Mutating a nanobody against a Paraburkholderia immunity protein

The target, an Immunity protein 30 domain-containing protein from Paraburkholderia: MENLQNFIIKLTKTEILKAAKEDAIADWGDDIPITILLANIGKKTADHFEKFPADERIYIFNIIESAMIASDIDLKTPVATGLLEALYLRASSDAVRLKEIEQQLGNASREYLVEWRRWSE

The starting nanobody (VHH): QVQLQESGGGLEQPGGSLRLSCATSGVISDIIEMGWYRQAPGKQRELVATFMRFDAKKYADFVEGRFTISRDNAKNTVYLQMNGLRPEDTAVYYCHAIVVDLAERTIIFYWGQGTQVTVSS

The predicted pose of the binder on its target:
Amino acid sequence: MENLQNFIIKLTKTEILKAAKEDAIADWGDDIPITILLANIGKKTADHFEKFPADERIYIFNIIESAMIASDIDLKTPVATGLLEALYLRASSDAVRLKEIEQQLGNASREYLVEWRRWSE
Amino acid sequence: QVQLQESGGGLEQPGGSLRLSCATSGVISDIIEMGWYRQAPGKQRELVATFMRFDAKKYADFVEGRFTISRDNAKNTVYLQMNGLRPEDTAVYYCHAIVVDLAERTIIFYWGQGTQVTVSS
Repeated sequence: MENLQNFIIKLTKTEILKAAKEDAIADWGDDIPITILLANIGKKTADHFEKFPADERIYIFNIIESAMIASDIDLKTPVATGLLEALYLRASSDAVRLKEIEQQLGNASREYLVEWRRWSE
Repeated sequence: QVQLQESGGGLEQPGGSLRLSCATSGVISDIIEMGWYRQAPGKQRELVATFMRFDAKKYADFVEGRFTISRDNAKNTVYLQMNGLRPEDTAVYYCHAIVVDLAERTIIFYWGQGTQVTVSS
């Protein structure tokens, strides 16, 4: 899965998400399911939202949006179901943080979460 | 709290068939993916097949079209139809599920206890 690997490489150029990946693998092992790895990255993106420099925040969310508009379903599916759902679930415990994260999300990412919330209610 | 219970394993001849079932119990609001891993003696656990959101399915390369994963949504049950069995398919087969836990605002991975499949002449 070349596009998925490249996606993860791009995100882990940021130190916070590099640590998130390393922590997830240390806890789970090298055979970590992709959905779980991306869910951990989503959770840490929410937890550390205020700690990212502004340019890294823009970079991270642009990479996520690029995956969501891509035609590669093997990239889009785990980003949507793992990363985005975990990001929302974690952020939803803090209304201010959730609103700020929703403002950073691109349109495709935001549309997915709206549909997911309606569908999973 | 979700529990997974596998059934359908057993002894079979090369070329034979088995159908594995994995039933869920407990409170289930939303299943991201559900499927099967296997572990042969002395080997690492490996993905066999998974059923994901939007009826997406993924198979390991070694399946080579011999296995089919399916789901009964009414029963929250996933099946693995295993045809053309080979001695190298001998392993413990583990059901897994990745679910949204709305109460805990997180994504949780569950394993079953495993069912033995043995293929020998």

The site was mostly helical. Nanobody CDR3 lay across target residues including Trp28, Ile36 and Leu89, while CDR2 met the target's Thr81, Glu85, Tyr112 and Trp119, and CDR1 hydrogen-bonded to its Thr35 and Trp116. All mutations were in the nanobody, and numbering ran sequentially along each chain. Structures and outcomes alike were computed, not measured. Each mutant was compared with its parent, the best design up to that point.

The first mutant carried Ala56→Leu in CDR2, where alanine had made no consistent contact with the target. It ranked higher and became the parent. Leu56 rested against target Ile73 and Thr77, suggesting that the longer side chain reached nonpolar surface that a methyl group could not. Elsewhere, target Leu89 traded contact with nanobody Ile107 for contact with Arg105.

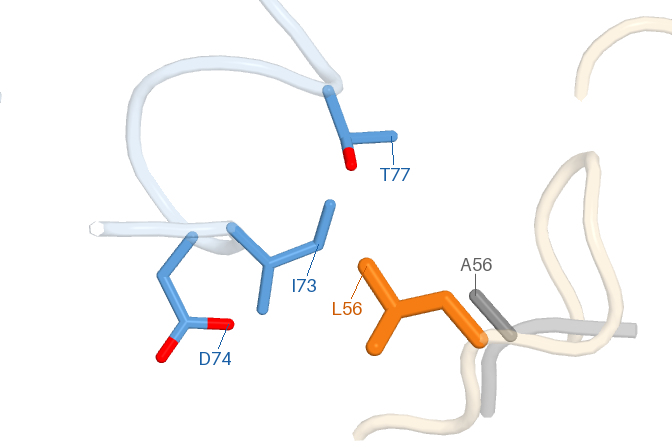
Ala56→Leu beside target Ile73, Asp74 and Thr77, with the old side chain gray, the new one orange and target residues blue. Throughout, dashed lines are the polar contacts of just the one model drawn; the text goes by what most predictions agree on, which may be fewer bonds.

Leu102→Thr, Ile107→Thr and Phe109→Met were combined in CDR3. Leu102 had grazed target Leu89 and Ser120, Ile107 had sat against target Ala39, Glu85 and Ala86, and Phe109 had covered target Trp28, Pro33 and Ile36. The result was a predicted loss. Met109 kept the ring's partners and Thr102 still brushed Leu89, but Thr107 held only Ala39, and nanobody Val100 lost target Trp116. Thinner hydrophobic packing was a plausible cause, though no single mutation could be blamed.

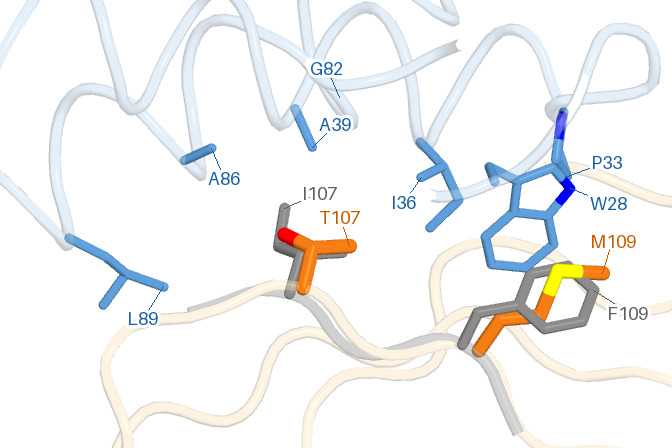
Ile107→Thr and Phe109→Met with target Trp28, Pro33, Ile36, Ala39 and Ala86.

Next came Met52→Glu, Phe54→Trp and Ile98→Phe. On the target, Met52 had touched Thr77, Phe54 had touched Tyr112, and Ile98 had lain against Thr35 and Ile36. This mutant ranked far lower. It could not be placed reliably on the target, so its contacts were unknown. The larger rings may have crowded the interface, or the new charge may have been partly buried.

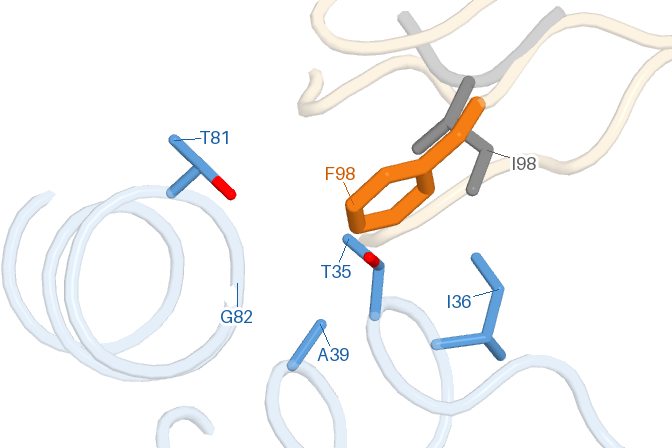
Ile98→Phe, overlaid on the parent's pose, near target Thr35, Ile36 and Ala39.

Arg105→Leu was paired with Phe109→His. Arg105 had hydrogen-bonded to target Ser92 and lain along Leu89 and Ser93, while Phe109 had occupied the target's Trp28 patch. The pair was far inferior by the score, and its binding mode was uncertain. Leucine's lack of a side-chain hydrogen-bond donor and histidine's greater polarity could each have contributed.

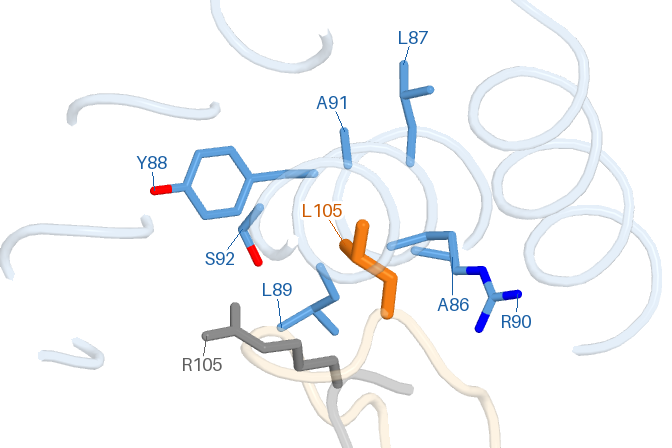
Arg105→Leu, overlaid on the parent's pose, near target Leu89, Arg90 and Ser92.

Asp101→Ser and Thr106→Glu changed CDR3 where Asp101 had no lasting target contact and Thr106 only skimmed target Leu89. The mutant was expected to be a stronger binder, and both mutations were carried forward. Glu106 formed salt bridges with target Lys43 and Arg90, and nanobody Arg53 gained a hydrogen bond to target Tyr112. Ser101 still had no regular partner. Matching an acid to this basic patch seemed the likeliest explanation, although the mutations were not tested separately.

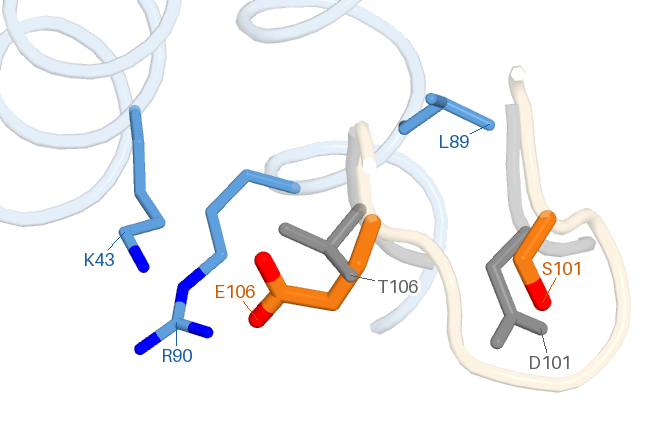
Thr106→Glu and Asp101→Ser with target Lys43, Leu89 and Arg90.

Ile98→Val removed one carbon from a side chain that had touched target Thr35 and Ile36. It ranked lower than the parent. Val98 kept Ile36 but no longer reached Thr35, and the hydrogen bond from nanobody Arg53 to target Tyr112 disappeared. Isoleucine's extra length probably helped fill this space.

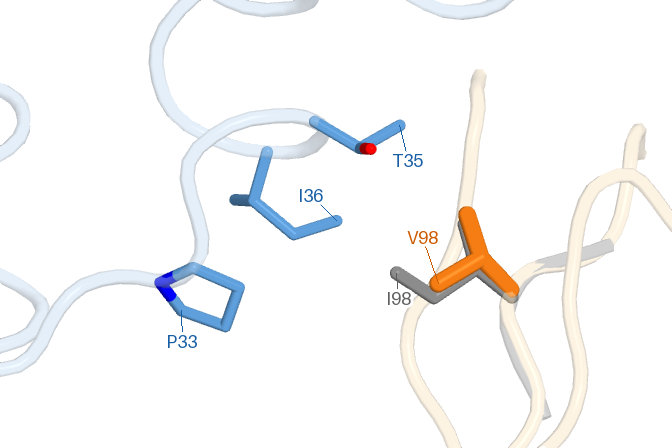
Ile98→Val beside target Pro33, Thr35 and Ile36.

Lys57→Thr, Val99→Ile and Leu102→Arg were made together. Neither Lys57 nor Val99 had consistently engaged the target, and Leu102 had only brushed its Leu89, Ser120 and Glu121. A predicted gain made this mutant the new parent. Arg102 hydrogen-bonded to Ser120 and formed a salt bridge with Glu121, while Thr57 and Ile99 stayed unengaged. The polar contacts at the target's acidic C-terminal end plausibly outweighed the loss of contacts from nanobody Asp30 to target Trp119 and from nanobody Arg53 to target Tyr112. Indirect help from the other two mutations remained possible.

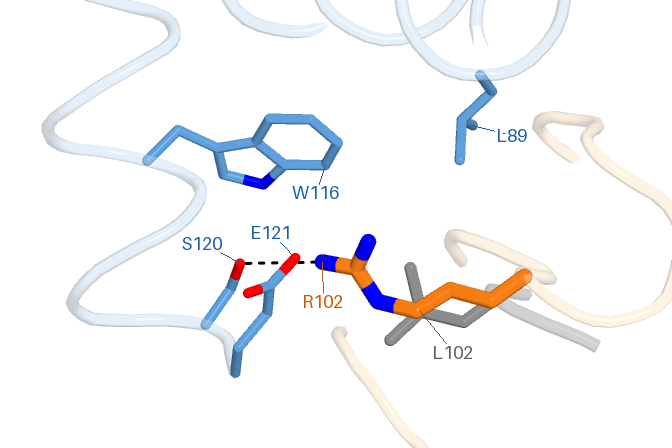
Leu102→Arg with target Leu89, Trp116, Ser120 and Glu121.

Asp30→Thr, Arg53→Tyr and Phe109→Glu altered all three CDRs. Asp30 had hydrogen-bonded to target Trp116 while lying near the like charge of target Glu85. Arg53 had formed a salt bridge with that glutamate and leaned on target Thr81 and Trp119, and Phe109 had covered the Trp28 patch. The predicted loss was large, and no dependable pose emerged. Any relief of repulsion at position 30 was probably overwhelmed by removing the salt bridge and offering a charge to a hydrophobic surface.

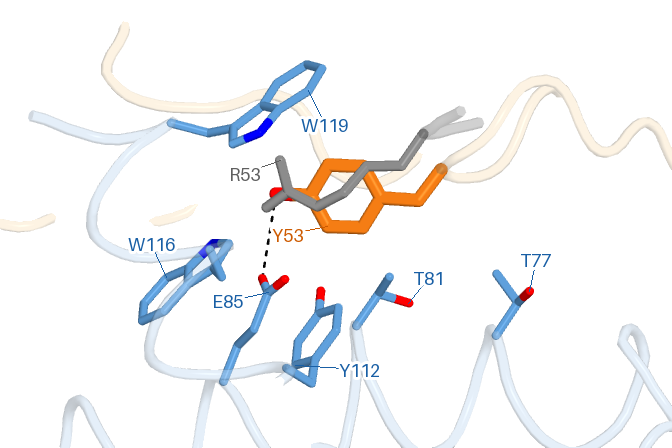
Arg53→Tyr among target Thr81, Glu85, Tyr112 and Trp119.

Ile107→Thr was then combined with Phe109→Trp. In this parent, Ile107 had touched target Ala39, Gly82, Glu85 and Ala86, and Phe109 had touched target Trp28, Pro33 and Ile36. The mutant was expected to be a weaker binder. Trp109 added target Ile32 and nanobody Ile98 picked up Pro33, but Thr107 again held only Ala39, and nanobody Val100 lost target Leu89 and Trp116. The larger ring apparently did not make up for the packing lost in both Thr107 mutants.

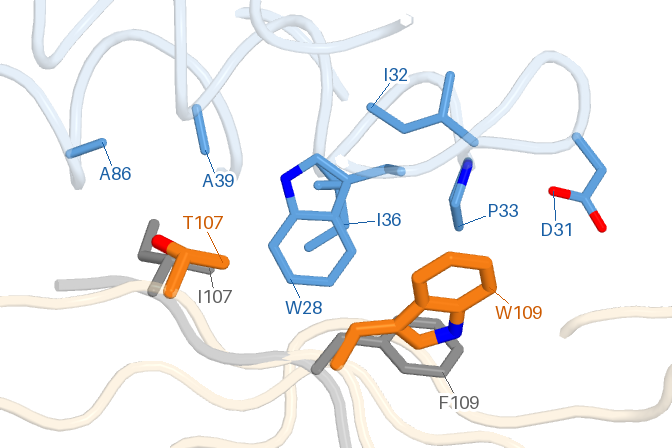
Ile107→Thr and Phe109→Trp with target Trp28, Ile32, Pro33, Ile36, Ala39 and Ala86.

Arg53→Asn and Val100→Glu replaced the partner of target Glu85 and a valine that had nestled against target Leu89 and Trp116. This mutant ranked far lower, with no trustworthy placement. Asparagine could not supply the positive charge, and glutamate probably suited the valine's nonpolar surroundings poorly.

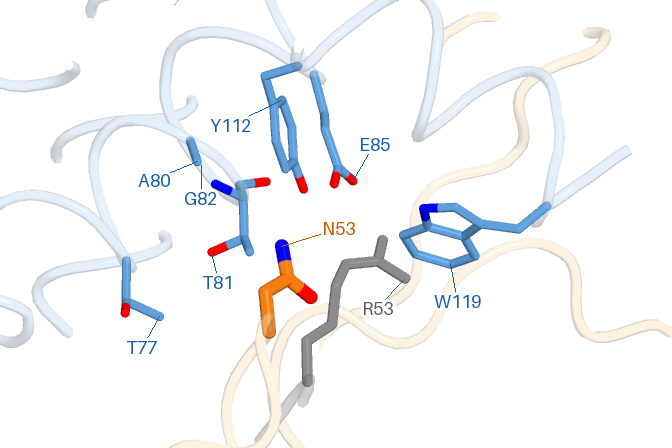
Arg53→Asn, overlaid on the parent's pose, near target Thr81, Glu85 and Trp119.

Another mutant carried Leu56→Val, Val100→Tyr and Ile107→Asp. On the target, Leu56 had met Ile73 and Thr77, Val100 had met Leu89 and Trp116, and Ile107 had met Ala39, Gly82, Glu85 and Ala86. By the score it was far inferior, and the complex could not be modelled with confidence. An aspartate beside Glu85, a bulky ring at position 100 and a shorter reach at position 56 were all possible causes.

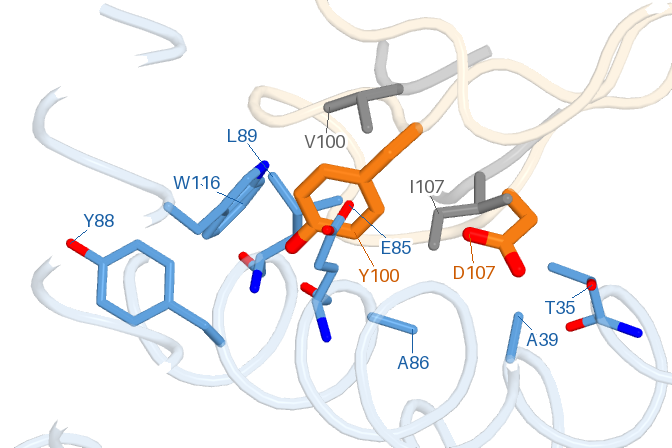
Ile107→Asp and Val100→Tyr, overlaid on the parent's pose, near target Ala39, Glu85, Leu89 and Trp116.

Arg53→Tyr, Leu56→Val and Phe109→Tyr changed the residues that had engaged the target around Glu85, Ile73 and Trp28, respectively. The combination was expected to be a much weaker binder. Its position on the target was unresolved, but the missing positive charge was again a suspect, along with reduced packing and a hydroxyl added to a nonpolar contact.

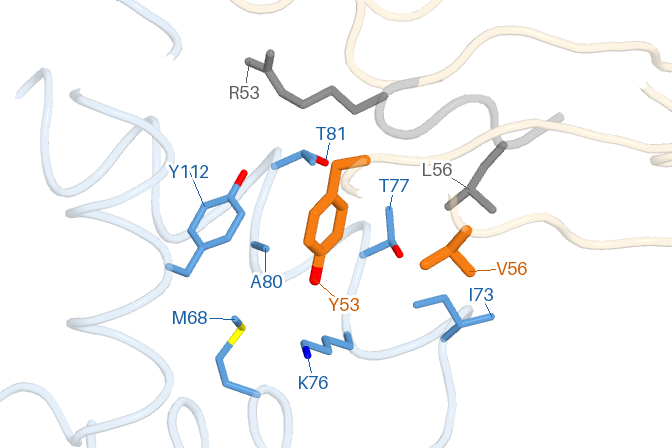
Arg53→Tyr and Leu56→Val with target Ile73, Thr77, Thr81 and Tyr112.

Arg102→Glu accompanied Phe109→Tyr. Arg102 had engaged target Ser120 and Glu121, and Phe109 had rested on target Trp28, Pro33 and Ile36. A large predicted loss followed. Tyr109 kept the same partners, whereas Glu102 gave up arginine's contacts for a salt bridge with target Arg117. Nanobody Asp30 gained a hydrogen bond to Ser120, but nanobody Arg53 and Leu56 lost target Trp119 and Thr77, respectively. The charge reversal or the hydroxyl may have shifted the fit, though the contacts did not fully explain so large a drop.

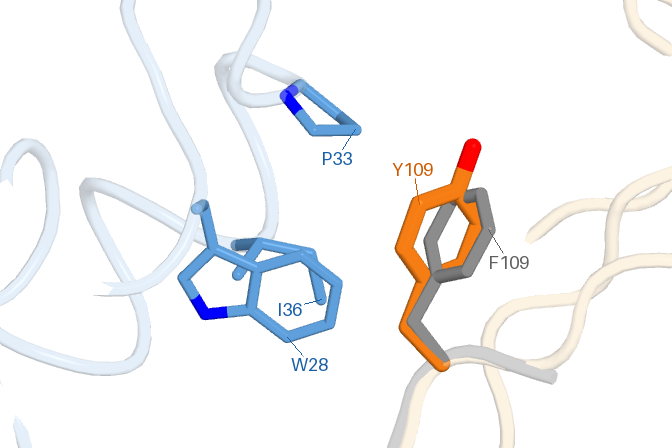
Phe109→Tyr beside target Trp28, Pro33 and Ile36.

Arg53→His was made alone, where arginine had lain against target Thr81 and Trp119 and paired with Glu85. It ranked far below the parent. His53 preserved the packing, and nanobody Met52 gained contact with target Thr77, but the salt bridge was gone. This pointed to the charge pair as a major contribution that the shorter, mostly neutral histidine could not replace.

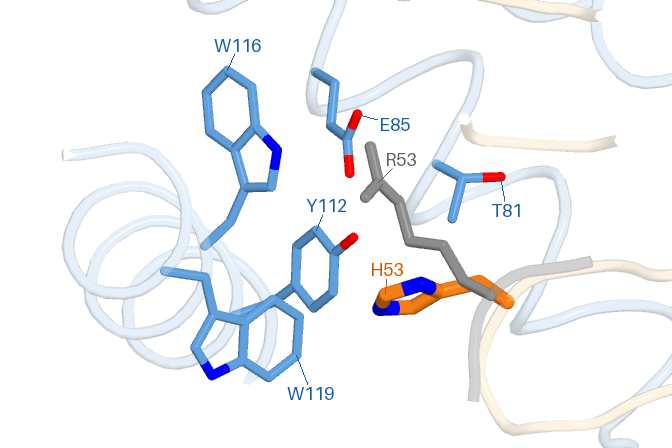
Arg53→His among target Thr81, Glu85 and Trp119.

Phe54→Ile, Ile98→Ser and Arg102→Asn were tried together. On the target, Phe54 had touched Tyr112 and Trp119, Ile98 had touched Thr35 and Ile36, and Arg102 had reached Ser120 and Glu121. The mutant was far inferior by the score and had no reliable pose. Losing an aromatic ring, a hydrophobic side chain and a charge at once probably removed too much, but their shares could not be separated.

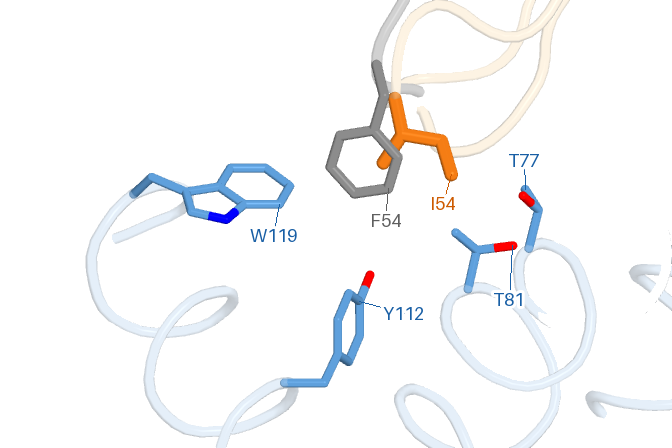
Phe54→Ile, overlaid on the parent's pose, near target Tyr112 and Trp119.

The best design overall was the seventh mutant, which carried Ala56→Leu, Lys57→Thr, Val99→Ile, Asp101→Ser, Leu102→Arg and Thr106→Glu. It ranked far higher than the starting nanobody, and its interface was predicted with confidence.

Its sequence: QVQLQESGGGLEQPGGSLRLSCATSGVISDIIEMGWYRQAPGKQRELVATFMRFDLTKYADFVEGRFTISRDNAKNTVYLQMNGLRPEDTAVYYCHAIIVSRAEREIIFYWGQGTQVTVSS

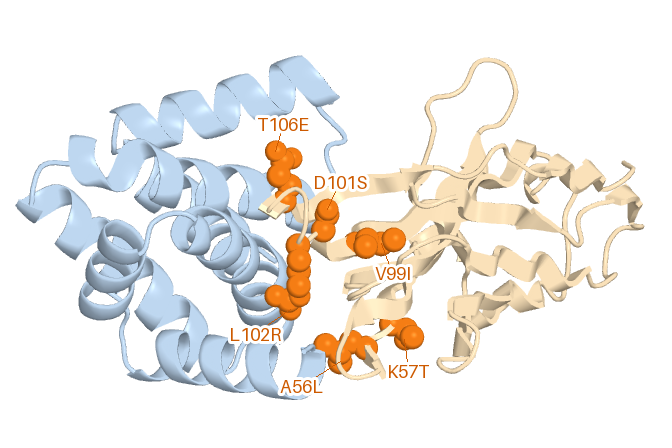
The final complex, with the target pale blue, the nanobody pale orange and side chains that differ from the start as orange spheres.

Overall, the predictions favored closely fitted hydrophobic side chains supported by complementary charges. The nanobody's packing came from Phe54 on target Tyr112 and Trp119, Leu56 on target Ile73 and Thr77, Ile98 on target Thr35 and Ile36, Val100 on target Leu89 and Trp116, Ile107 around target Ala39 and Ala86, and Phe109 on the target's Trp28 patch. Single mutations supported leucine over alanine at 56 and isoleucine over valine at 98, while evidence for the other packing positions came from combinations.

Among the charges, the clearest predicted preference was for arginine at 53, opposite target Glu85. The favored designs also placed an acid at 106 by target Lys43 and Arg90, and a long basic side chain at 102 by target Glu121. Nanobody Glu33, Lys58 and Arg105 added polar contacts to target Thr35, Asp74 and Ser92, respectively, though none was tested alone. The predictions argued against removing the charge at 53, shortening the side chains at 56 and 98, and combinations that put polar or charged residues at 98, 100, 107 or 109. They favored keeping the established contacts and adding new ones from positions that had scarcely reached the target.